Engineer: The target is a putative DNA-binding protein of the MmcQ/YjbR family, from Bacteroidota: MNIEQLYEYCLNKKAVTEHFPFDDNVLVFKVLGKMFLLTGLDTWEKGEAAINLKCDPDYALELRETYESVEPGYHMSKKHWNTVRVYKGEISPKLLSELIDHSYDLVVKSLPKKIRASL

The starting binder is a nanobody, numbered sequentially along its chain: QVQLVESGGGSVQPGESLRLSCQASGRDFSKLSMAWYRQAPGKQRELVARISYDGETKYGDSAWGRFTISRDNTRNTVYLQMTSLNVEDTAVYYCNGFFQDDDSDTDFETYWGRGTQVTVSS

Structure prediction before any mutation:
């Protein structure tokens, strides 16, 4: 998955918006105002692409034991977020998409019922 | 609410050093990830250095090898030690804070100071 495919995959999800909360480098995708993905665009340019994703704590530990490319979240809750090093090629495009969906779904599930009803 | 107050800016000559400080108040500092950004006239704001709540650091390309970020959680303060300053380092330097609750699905919160001017000229 390249940066253009990441943009398309995330923006095709319902109620997703892109944001640059710090500078023109740190890209954040939000669903209904809540972040589910963070990535530094410079990591994609350097061939060192890394994505931060929310994850169920038990599943996050399993992923970190199974994959060298999955690490505790960088500048994020290490309990609830992973950093996925996409550039290593260990994580298949299919698995990466599933991890993105997992993060999106967790964030949606956390929304107040009134907000979530707007989808 | 978090408030960030920068200090230590000023005018220096090329090759000299400065130390910037940013004092945080209003929330548990030990859970904030902190950063220094800078903006020169006519340029986009850029990362200088970042230090996570657990001490991990990252440096922007322009700061590599010359600047050191550090934090003192007992004084709720983050520092930027700048050495070997040159004219291209002239900018307003901003303190930034980033917070995410570890045990809940709260919003991410970002905080900015008002900035401190650093001027490097002969």
């Amino acid at each position: 998955m390249n940066i253009e495919q990441l943009y398309e995959y995330c923006l095709n999800k319902k109620a997703v918006t892109e944001h640059f909360p710090f500078d023109d480098n740190v890209l954040v995708f939000k669903v209904l105002g809540k972040m589910f993905l963070l990535t530094g665009l410079d990591t994609w340019e350097k061939g060192e692409a890394a994505i931060n994703l929310k994850c169920d704590p038990d599943y996050a530990l399993e992923l970190r034991e199974t994959y060298e490319s999955v690490e505790p979240g960088y500048h994020m809750s290490k309990k609830h977020w992973n950093t996925v090093r996409v550039y290593k090629g260990e994580i298949s495009p299919k698995l990466l998409s599933e991890l993105i969906d997992h993060s999106y779904d967790l964030v949606v599930k956390s929304l107040p019922k009134k907000i979530r009803a707007s989808l | 609410q978090v408030q960030l107050v920068e200090s230590g800016g000023g005018s220096v000559q090329p090759g000299e050093s400065l130390r910037l400080s940013c004092q945080a108040s209003g929330r548990d500092f030990s859970k904030l990830s902190m950063a220094w950004y800078r903006q020169a006239p006519g340029k986009q704001r850029e990362l200088v250095a970042r230090i996570s709540y657990d001490g991990e650091t990252k440096y922007g390309d322009s700061a590599w090898g010359r600047f050191t970020i550090s934090r003192d959680n007992t004084r709720n303060t983050v520092y930027l030690q700048m050495t070997s300053l040159n004219v291209e380092d002239t900018a307003v330097y901003y303190c930034n804070g980033f917070f995410q609750d570890d045990d809940s699905d709260t919003d991410f919160e970002t905080y900015w100071g008002r900035g401190t001017q650093v001027t490097v000229s002969s």

Where does it sit?

Analyst: It covers the target's loops around Phe22 and from Tyr74 to His80, plus strand residues Lys34, Met35 and Lys54, using CDR2, CDR3 and some framework. Every structure and binding verdict here is computed, not measured. Each design is compared with the template, the best one so far.

Engineer: Is the D102I design predicted to be the better binder?

Analyst: No, it is predicted to be comparable, so the template stays. In CDR3, Asp102 only grazes target Ser77 and His80, and isoleucine does the same. Charge seems to matter little in such a loose contact.

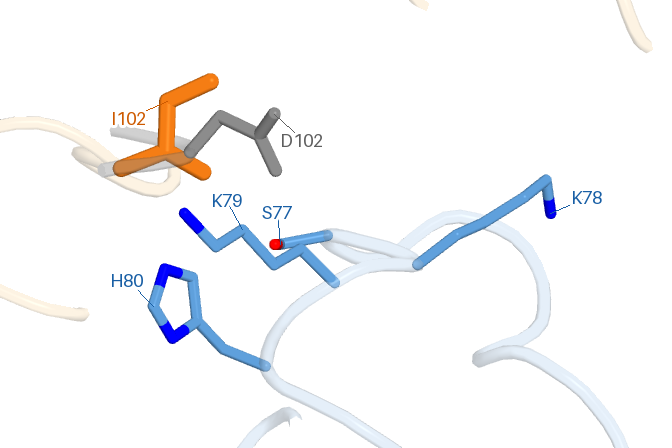
D102I near target Ser77 and His80, with the old side chain gray, the new one orange and target residues blue. Throughout, dashed lines are the polar contacts of just the one model drawn; some don't hold up in repeat predictions, and the text doesn't count them.

Engineer: Is N96G deleterious to binding?

Analyst: Yes, severely so in the prediction. Asn96, at the base of CDR3, rests against target Phe22, and with glycine no reliable pose emerges. Removing the side chain may leave a gap and loosen the loop.

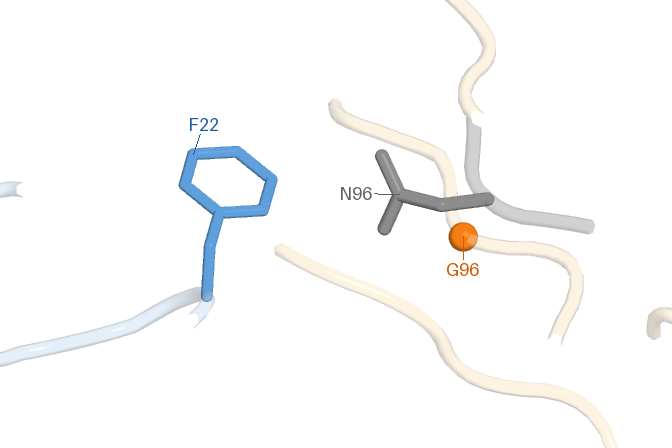
N96G beside target Phe22.

Engineer: Does S104G with D107V improve binding?

Analyst: No, the pair makes predicted binding much worse. In CDR3, Ser104 has no stable contact, while Asp107 lies against target Lys34 and forms a salt bridge with it. The mutant cannot be placed with confidence. Either the lost charge or the glycine's flexibility could be responsible.

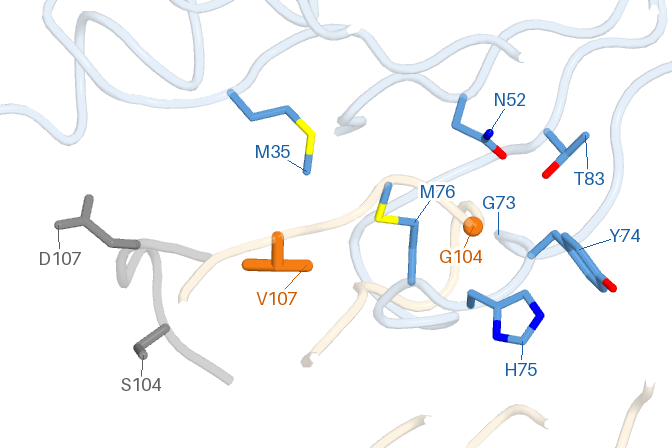
S104G and D107V laid onto the template's pose, with target Met35 and Gly73 to Met76.

Engineer: If the binder carried Y53R and D54E, would binding get stronger?

Analyst: No, it is expected to stay about the same, and neither is kept. In CDR2, position 53 only skims the target as tyrosine or arginine. Glu54 retains Asp54's salt bridge to target Lys78 and adds packing against it, so the charge pairing survives a longer side chain.

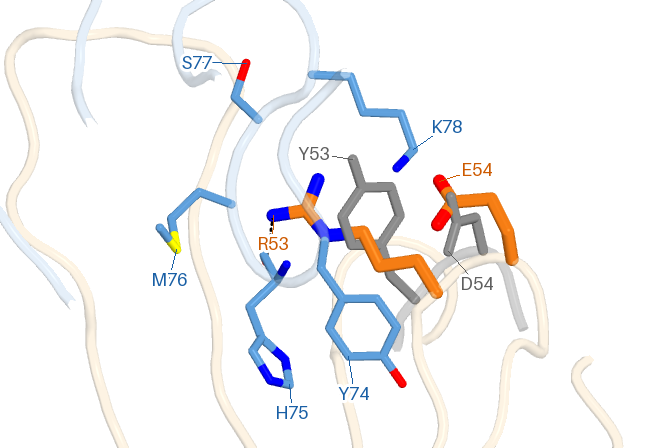
Y53R and D54E along target Tyr74 to Lys78.

Engineer: Is the design with T57I and F108P predicted to be the better binder?

Analyst: Yes, far better, and it becomes the template. In CDR3, Phe108 contacts target Met35, whereas proline meets both Met35 and Trp81. In CDR2, Thr57's backbone hydrogen bond to target Tyr74 disappears, and isoleucine just brushes His75. Binder Tyr53 also engages target Ser77 and Lys78. Proline may stiffen the loop and suit that hydrophobic patch, but neither mutation can take the credit alone.

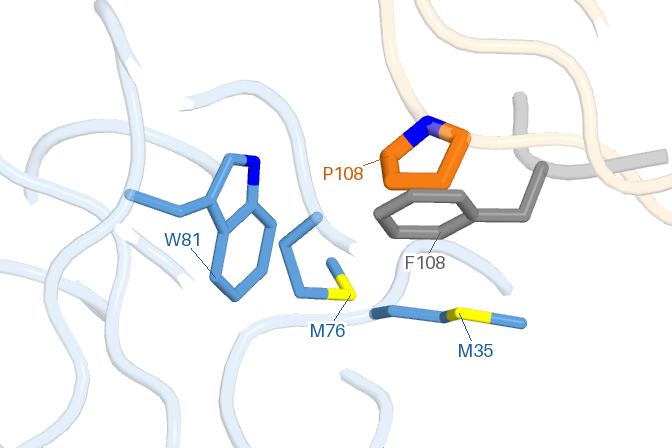
F108P with target Met35, Met76 and Trp81.

Engineer: Is Q100E deleterious?

Analyst: Yes, the predicted loss is large. Gln100 in CDR3 hydrogen-bonds to the backbone of target His75 and Ser77 and packs against Met76 and Ser77. Glutamate keeps the Ser77 packing and bonds to Trp81, but loses the rest. Unlike an amide, it cannot donate hydrogen bonds to backbone carbonyls, which may explain the drop.

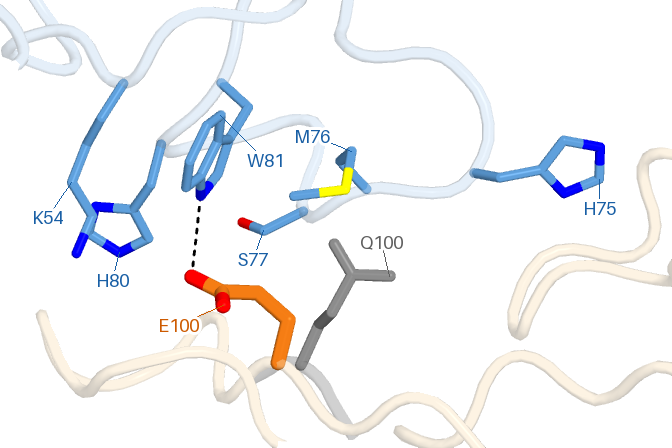
Q100E among target His75, Met76, Ser77 and Trp81.

Engineer: Does Y53T improve binding?

Analyst: No, it is modelled as roughly neutral and is not adopted. Tyr53 lies against target Ser77 and hydrogen-bonds to the Lys78 backbone, while threonine makes no lasting contact. Those interactions appear dispensable, perhaps because binder Asp102 now packs against Ser77.

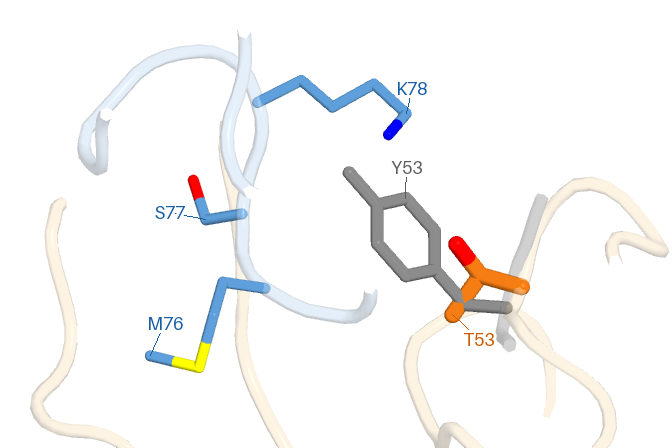
Y53T near target Ser77 and Lys78.

Engineer: With K58D, would binding get stronger?

Analyst: Yes, it is predicted to strengthen, giving a new template. Lys58 in CDR2 makes only glancing contact with target Asp42, Tyr74 and His75, and aspartate grazes the last two. Nearby, binder Glu56 gains a hydrogen bond to the His75 backbone. A short acid may let CDR2 settle against this lysine-bearing loop.

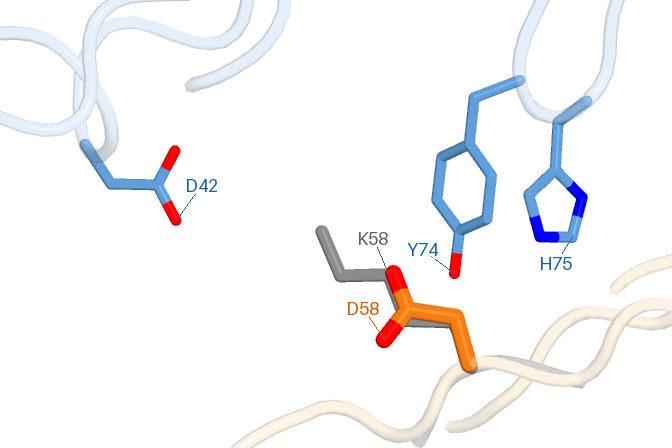
K58D near target Asp42, Tyr74 and His75.

Engineer: Is the T106V design predicted to be the better binder?

Analyst: No, it is predicted to be much worse. Neither residue at this CDR3 position holds a contact with the target, so direct contacts do not explain it. Binder Arg45 and Asp102 lose hydrogen bonds to target Pro21 and His80, respectively, suggesting that threonine's hydroxyl helps shape the loop.

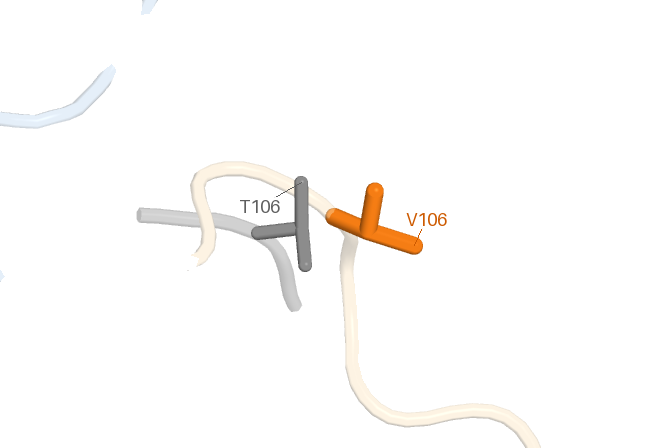
T106V with the template laid onto the new pose and no target residue close enough to draw.

Engineer: Is I57D with T110N deleterious?

Analyst: Yes, strongly so in the model. Position 57 stays at the fringe, by target Tyr74. In CDR3, Asn110 keeps Thr110's contact with target Phe22 and adds a hydrogen bond to the Pro21 backbone, but binder Arg45, Tyr53 and Glu56 lose bonds to the target's backbone. Crowded acids in CDR2 or a more polar group beside Phe22 could be at fault.

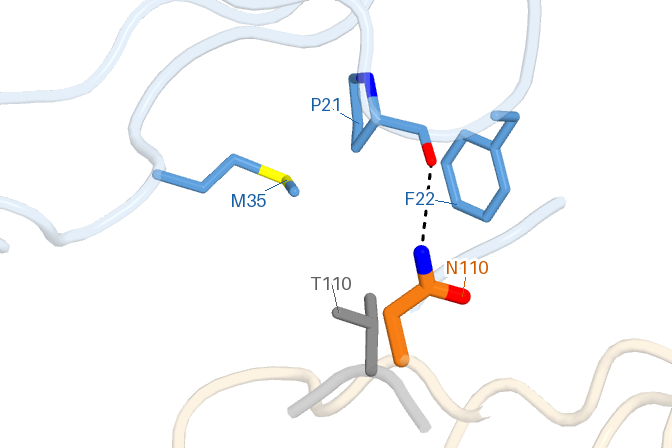
T110N beside target Pro21, Phe22 and Met35.

Engineer: Does E56N improve binding?

Analyst: No, it makes predicted binding worse. Glu56 in CDR2 packs against target Tyr74 and His75, bonds to the His75 backbone and forms a salt bridge with Lys78. Asparagine retains only the Tyr74 contact, and the missing charge is a likely cause.

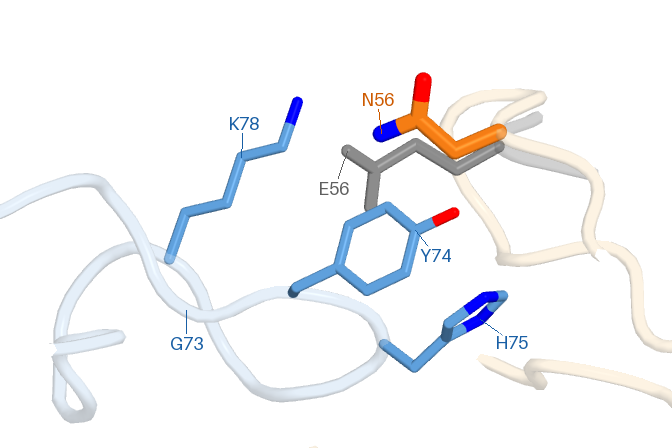
E56N with target Tyr74, His75 and Lys78.

Engineer: If the binder carried T110I, would binding get stronger?

Analyst: Yes, it is expected to, and this becomes the template. Threonine touches only target Phe22, while isoleucine reaches Pro21 and Met35 too. A larger nonpolar side chain plausibly fills this hydrophobic patch better. Across the interface, binder Asp58 now packs against target Tyr74 and hydrogen-bonds to it.

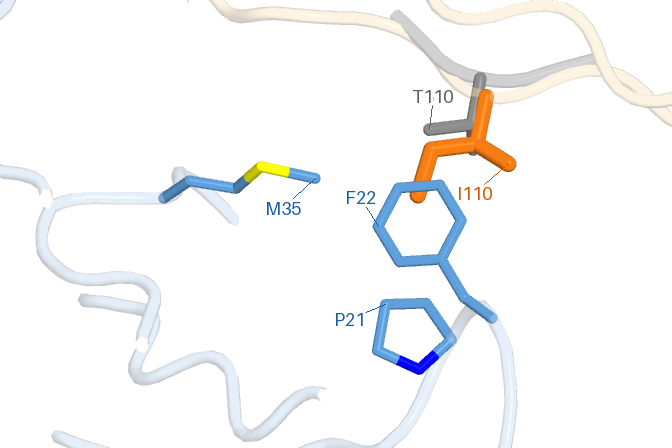
T110I against target Pro21, Phe22 and Met35.

Engineer: Is the D102E design predicted to be the better binder?

Analyst: No, the two are predicted to be comparable, so aspartate stays. Asp102 by now hydrogen-bonds to target Ser77 and, through its backbone, to His80, and touches Lys79. Glutamate keeps those bonds and reaches the backbone of Lys78 and Lys79. The additions may merely replace bonds to water.

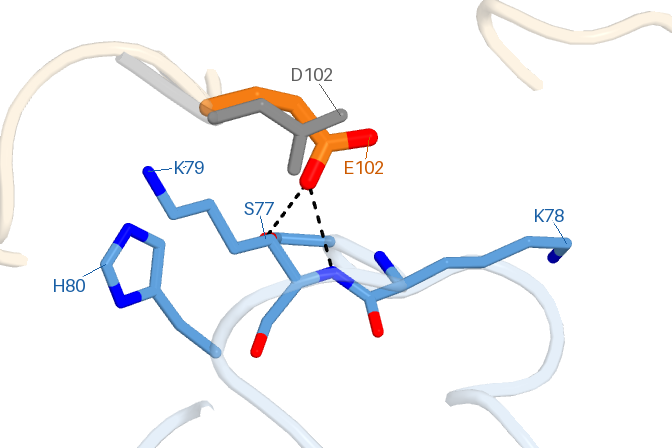
D102E along target Ser77 to His80.

Engineer: Is D58Y deleterious?

Analyst: Yes, in the prediction. Asp58's hydrogen bond and packing with target Tyr74 give way to a ring that only brushes Tyr74 and His75. Binder Glu56 also loses its hydrogen bonds to His75, so the bulk may unsettle this part of CDR2.

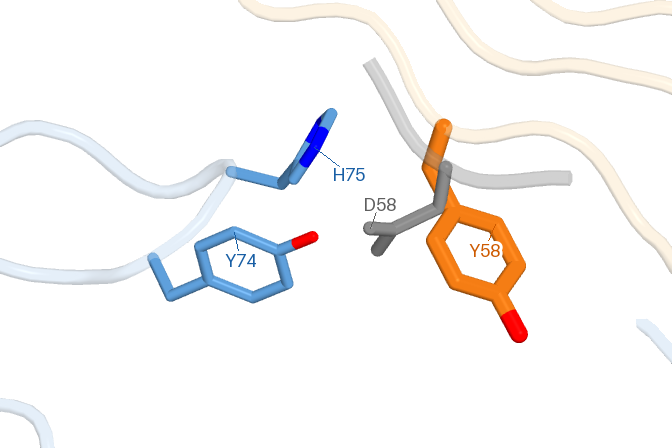
D58Y beside target Tyr74 and His75.

Engineer: Does D58M with D105T improve binding?

Analyst: No, the modelled binding is worse. Methionine lies against target Tyr74 and His75 without the hydrogen bond, and binder Glu56 again loses its bonds to His75. In CDR3, Asp105's salt bridge to target Lys54 gives way to a hydrogen bond from Thr105's backbone. Either lost acid could account for the decline.

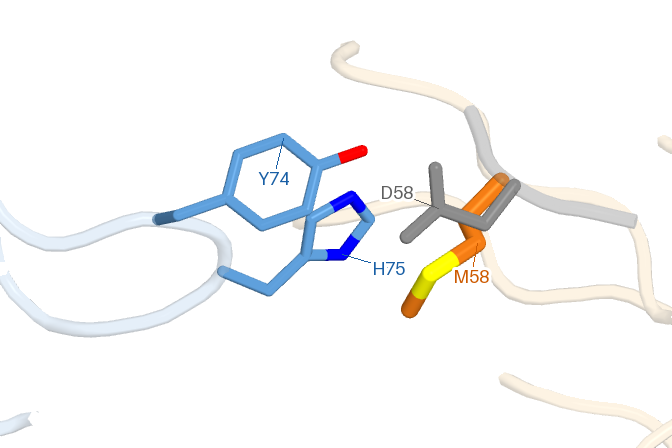
D58M beside target Tyr74 and His75.

Engineer: With E56D, would binding get stronger?

Analyst: No, predicted binding stays about the same, and glutamate remains. Aspartate gives up the hydrogen bonds to target His75 but still packs against Tyr74 and His75 and pairs with Lys78. Since the similarly sized asparagine fares worse, charge appears to matter more than length.

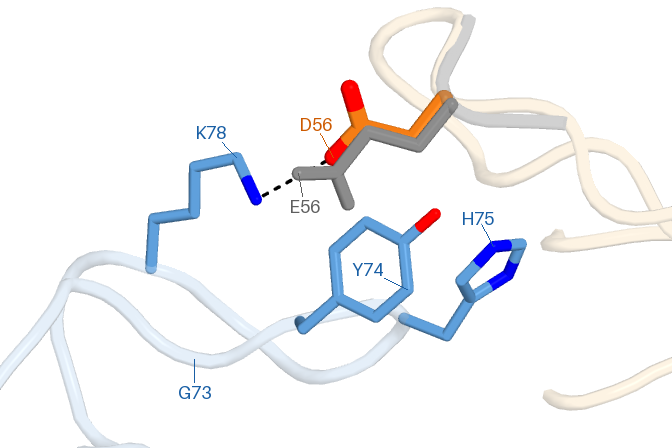
E56D with target Tyr74, His75 and Lys78.

Engineer: Is the F98Y design predicted to be the better binder?

Analyst: No, it is predicted to be far worse. Phe98 in CDR3 nestles among target Phe22, Met35 and Met76, and tyrosine loses the Met35 contact. This nonpolar pocket probably offers the added hydroxyl neither room nor a partner.

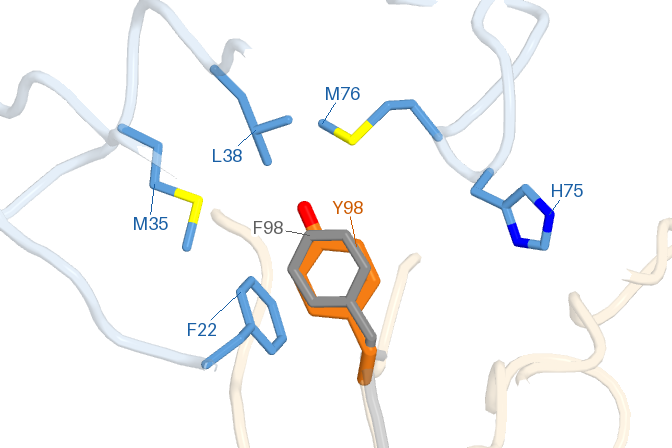
F98Y among target Phe22, Met35, Leu38 and Met76.

Engineer: Is P108L deleterious?

Analyst: Yes, the computed loss is large. Proline contacts target Met35 and Trp81, while leucine keeps Met35 but trades Trp81 for Phe22. Binder Tyr53 also loses its hold on target Ser77 and Lys78. Hydrophobicity alone seems insufficient, and proline's compact shape or backbone constraint probably matters.

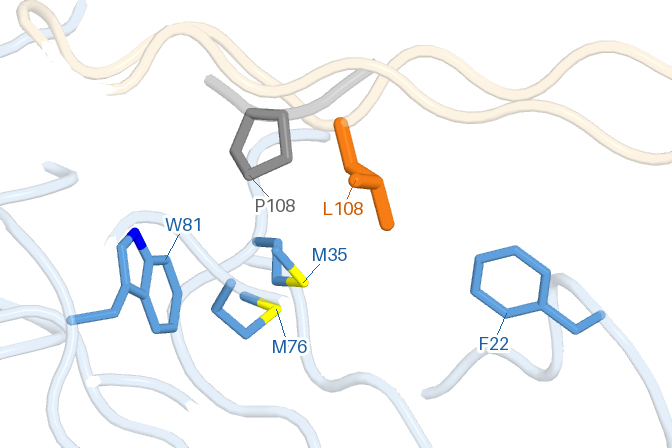
P108L with target Phe22, Met35 and Trp81.

Engineer: Which design is best overall?

Analyst: The one carrying T57I, K58D, F108P and T110I, which has a confidently modelled interface and is predicted to bind far better than the start: QVQLVESGGGSVQPGESLRLSCQASGRDFSKLSMAWYRQAPGKQRELVARISYDGEIDYGDSAWGRFTISRDNTRNTVYLQMTSLNVEDTAVYYCNGFFQDDDSDTDPEIYWGRGTQVTVSS

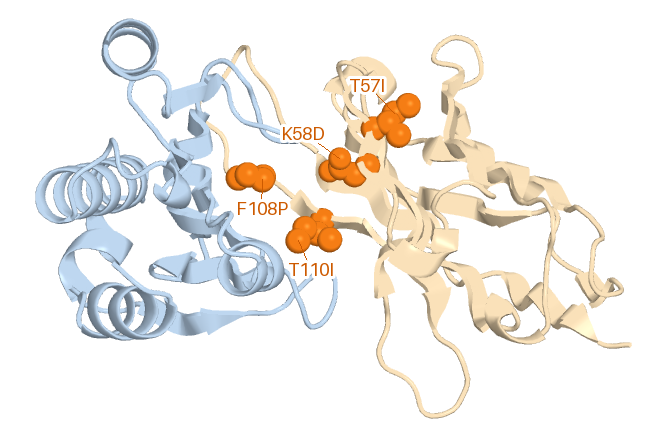
The final complex, with the target pale blue, the binder pale orange and the mutated side chains as orange spheres.

Engineer: What does this target want from a binder?

Analyst: The predictions favor close nonpolar packing on target Pro21, Phe22, Met35, Met76 and Trp81. The binder supplies it through Phe98, Pro108 and Ile110, with Asn96 and framework Tyr37 and Trp112 also meeting Phe22.

Around that core, they favor an acid at binder position 56 for target Lys78, aspartate at 58 for Tyr74, and glutamine at 100 for the backbone near Ser77. Binder Asp54, Asp105 and Asp107 also meet target lysines, though none is tested alone. Binder positions 53 and 102 tolerate varied side chains, and extra hydrogen bonds at 102 bring no clear gain.

In the binder, the predictions argue against glycine at 96, tyrosine at 98, glutamate at 100, leucine at 108, a neutral amide at 56 and a bulky ring at 58. They also favor keeping Thr106, which appears to matter without touching the target.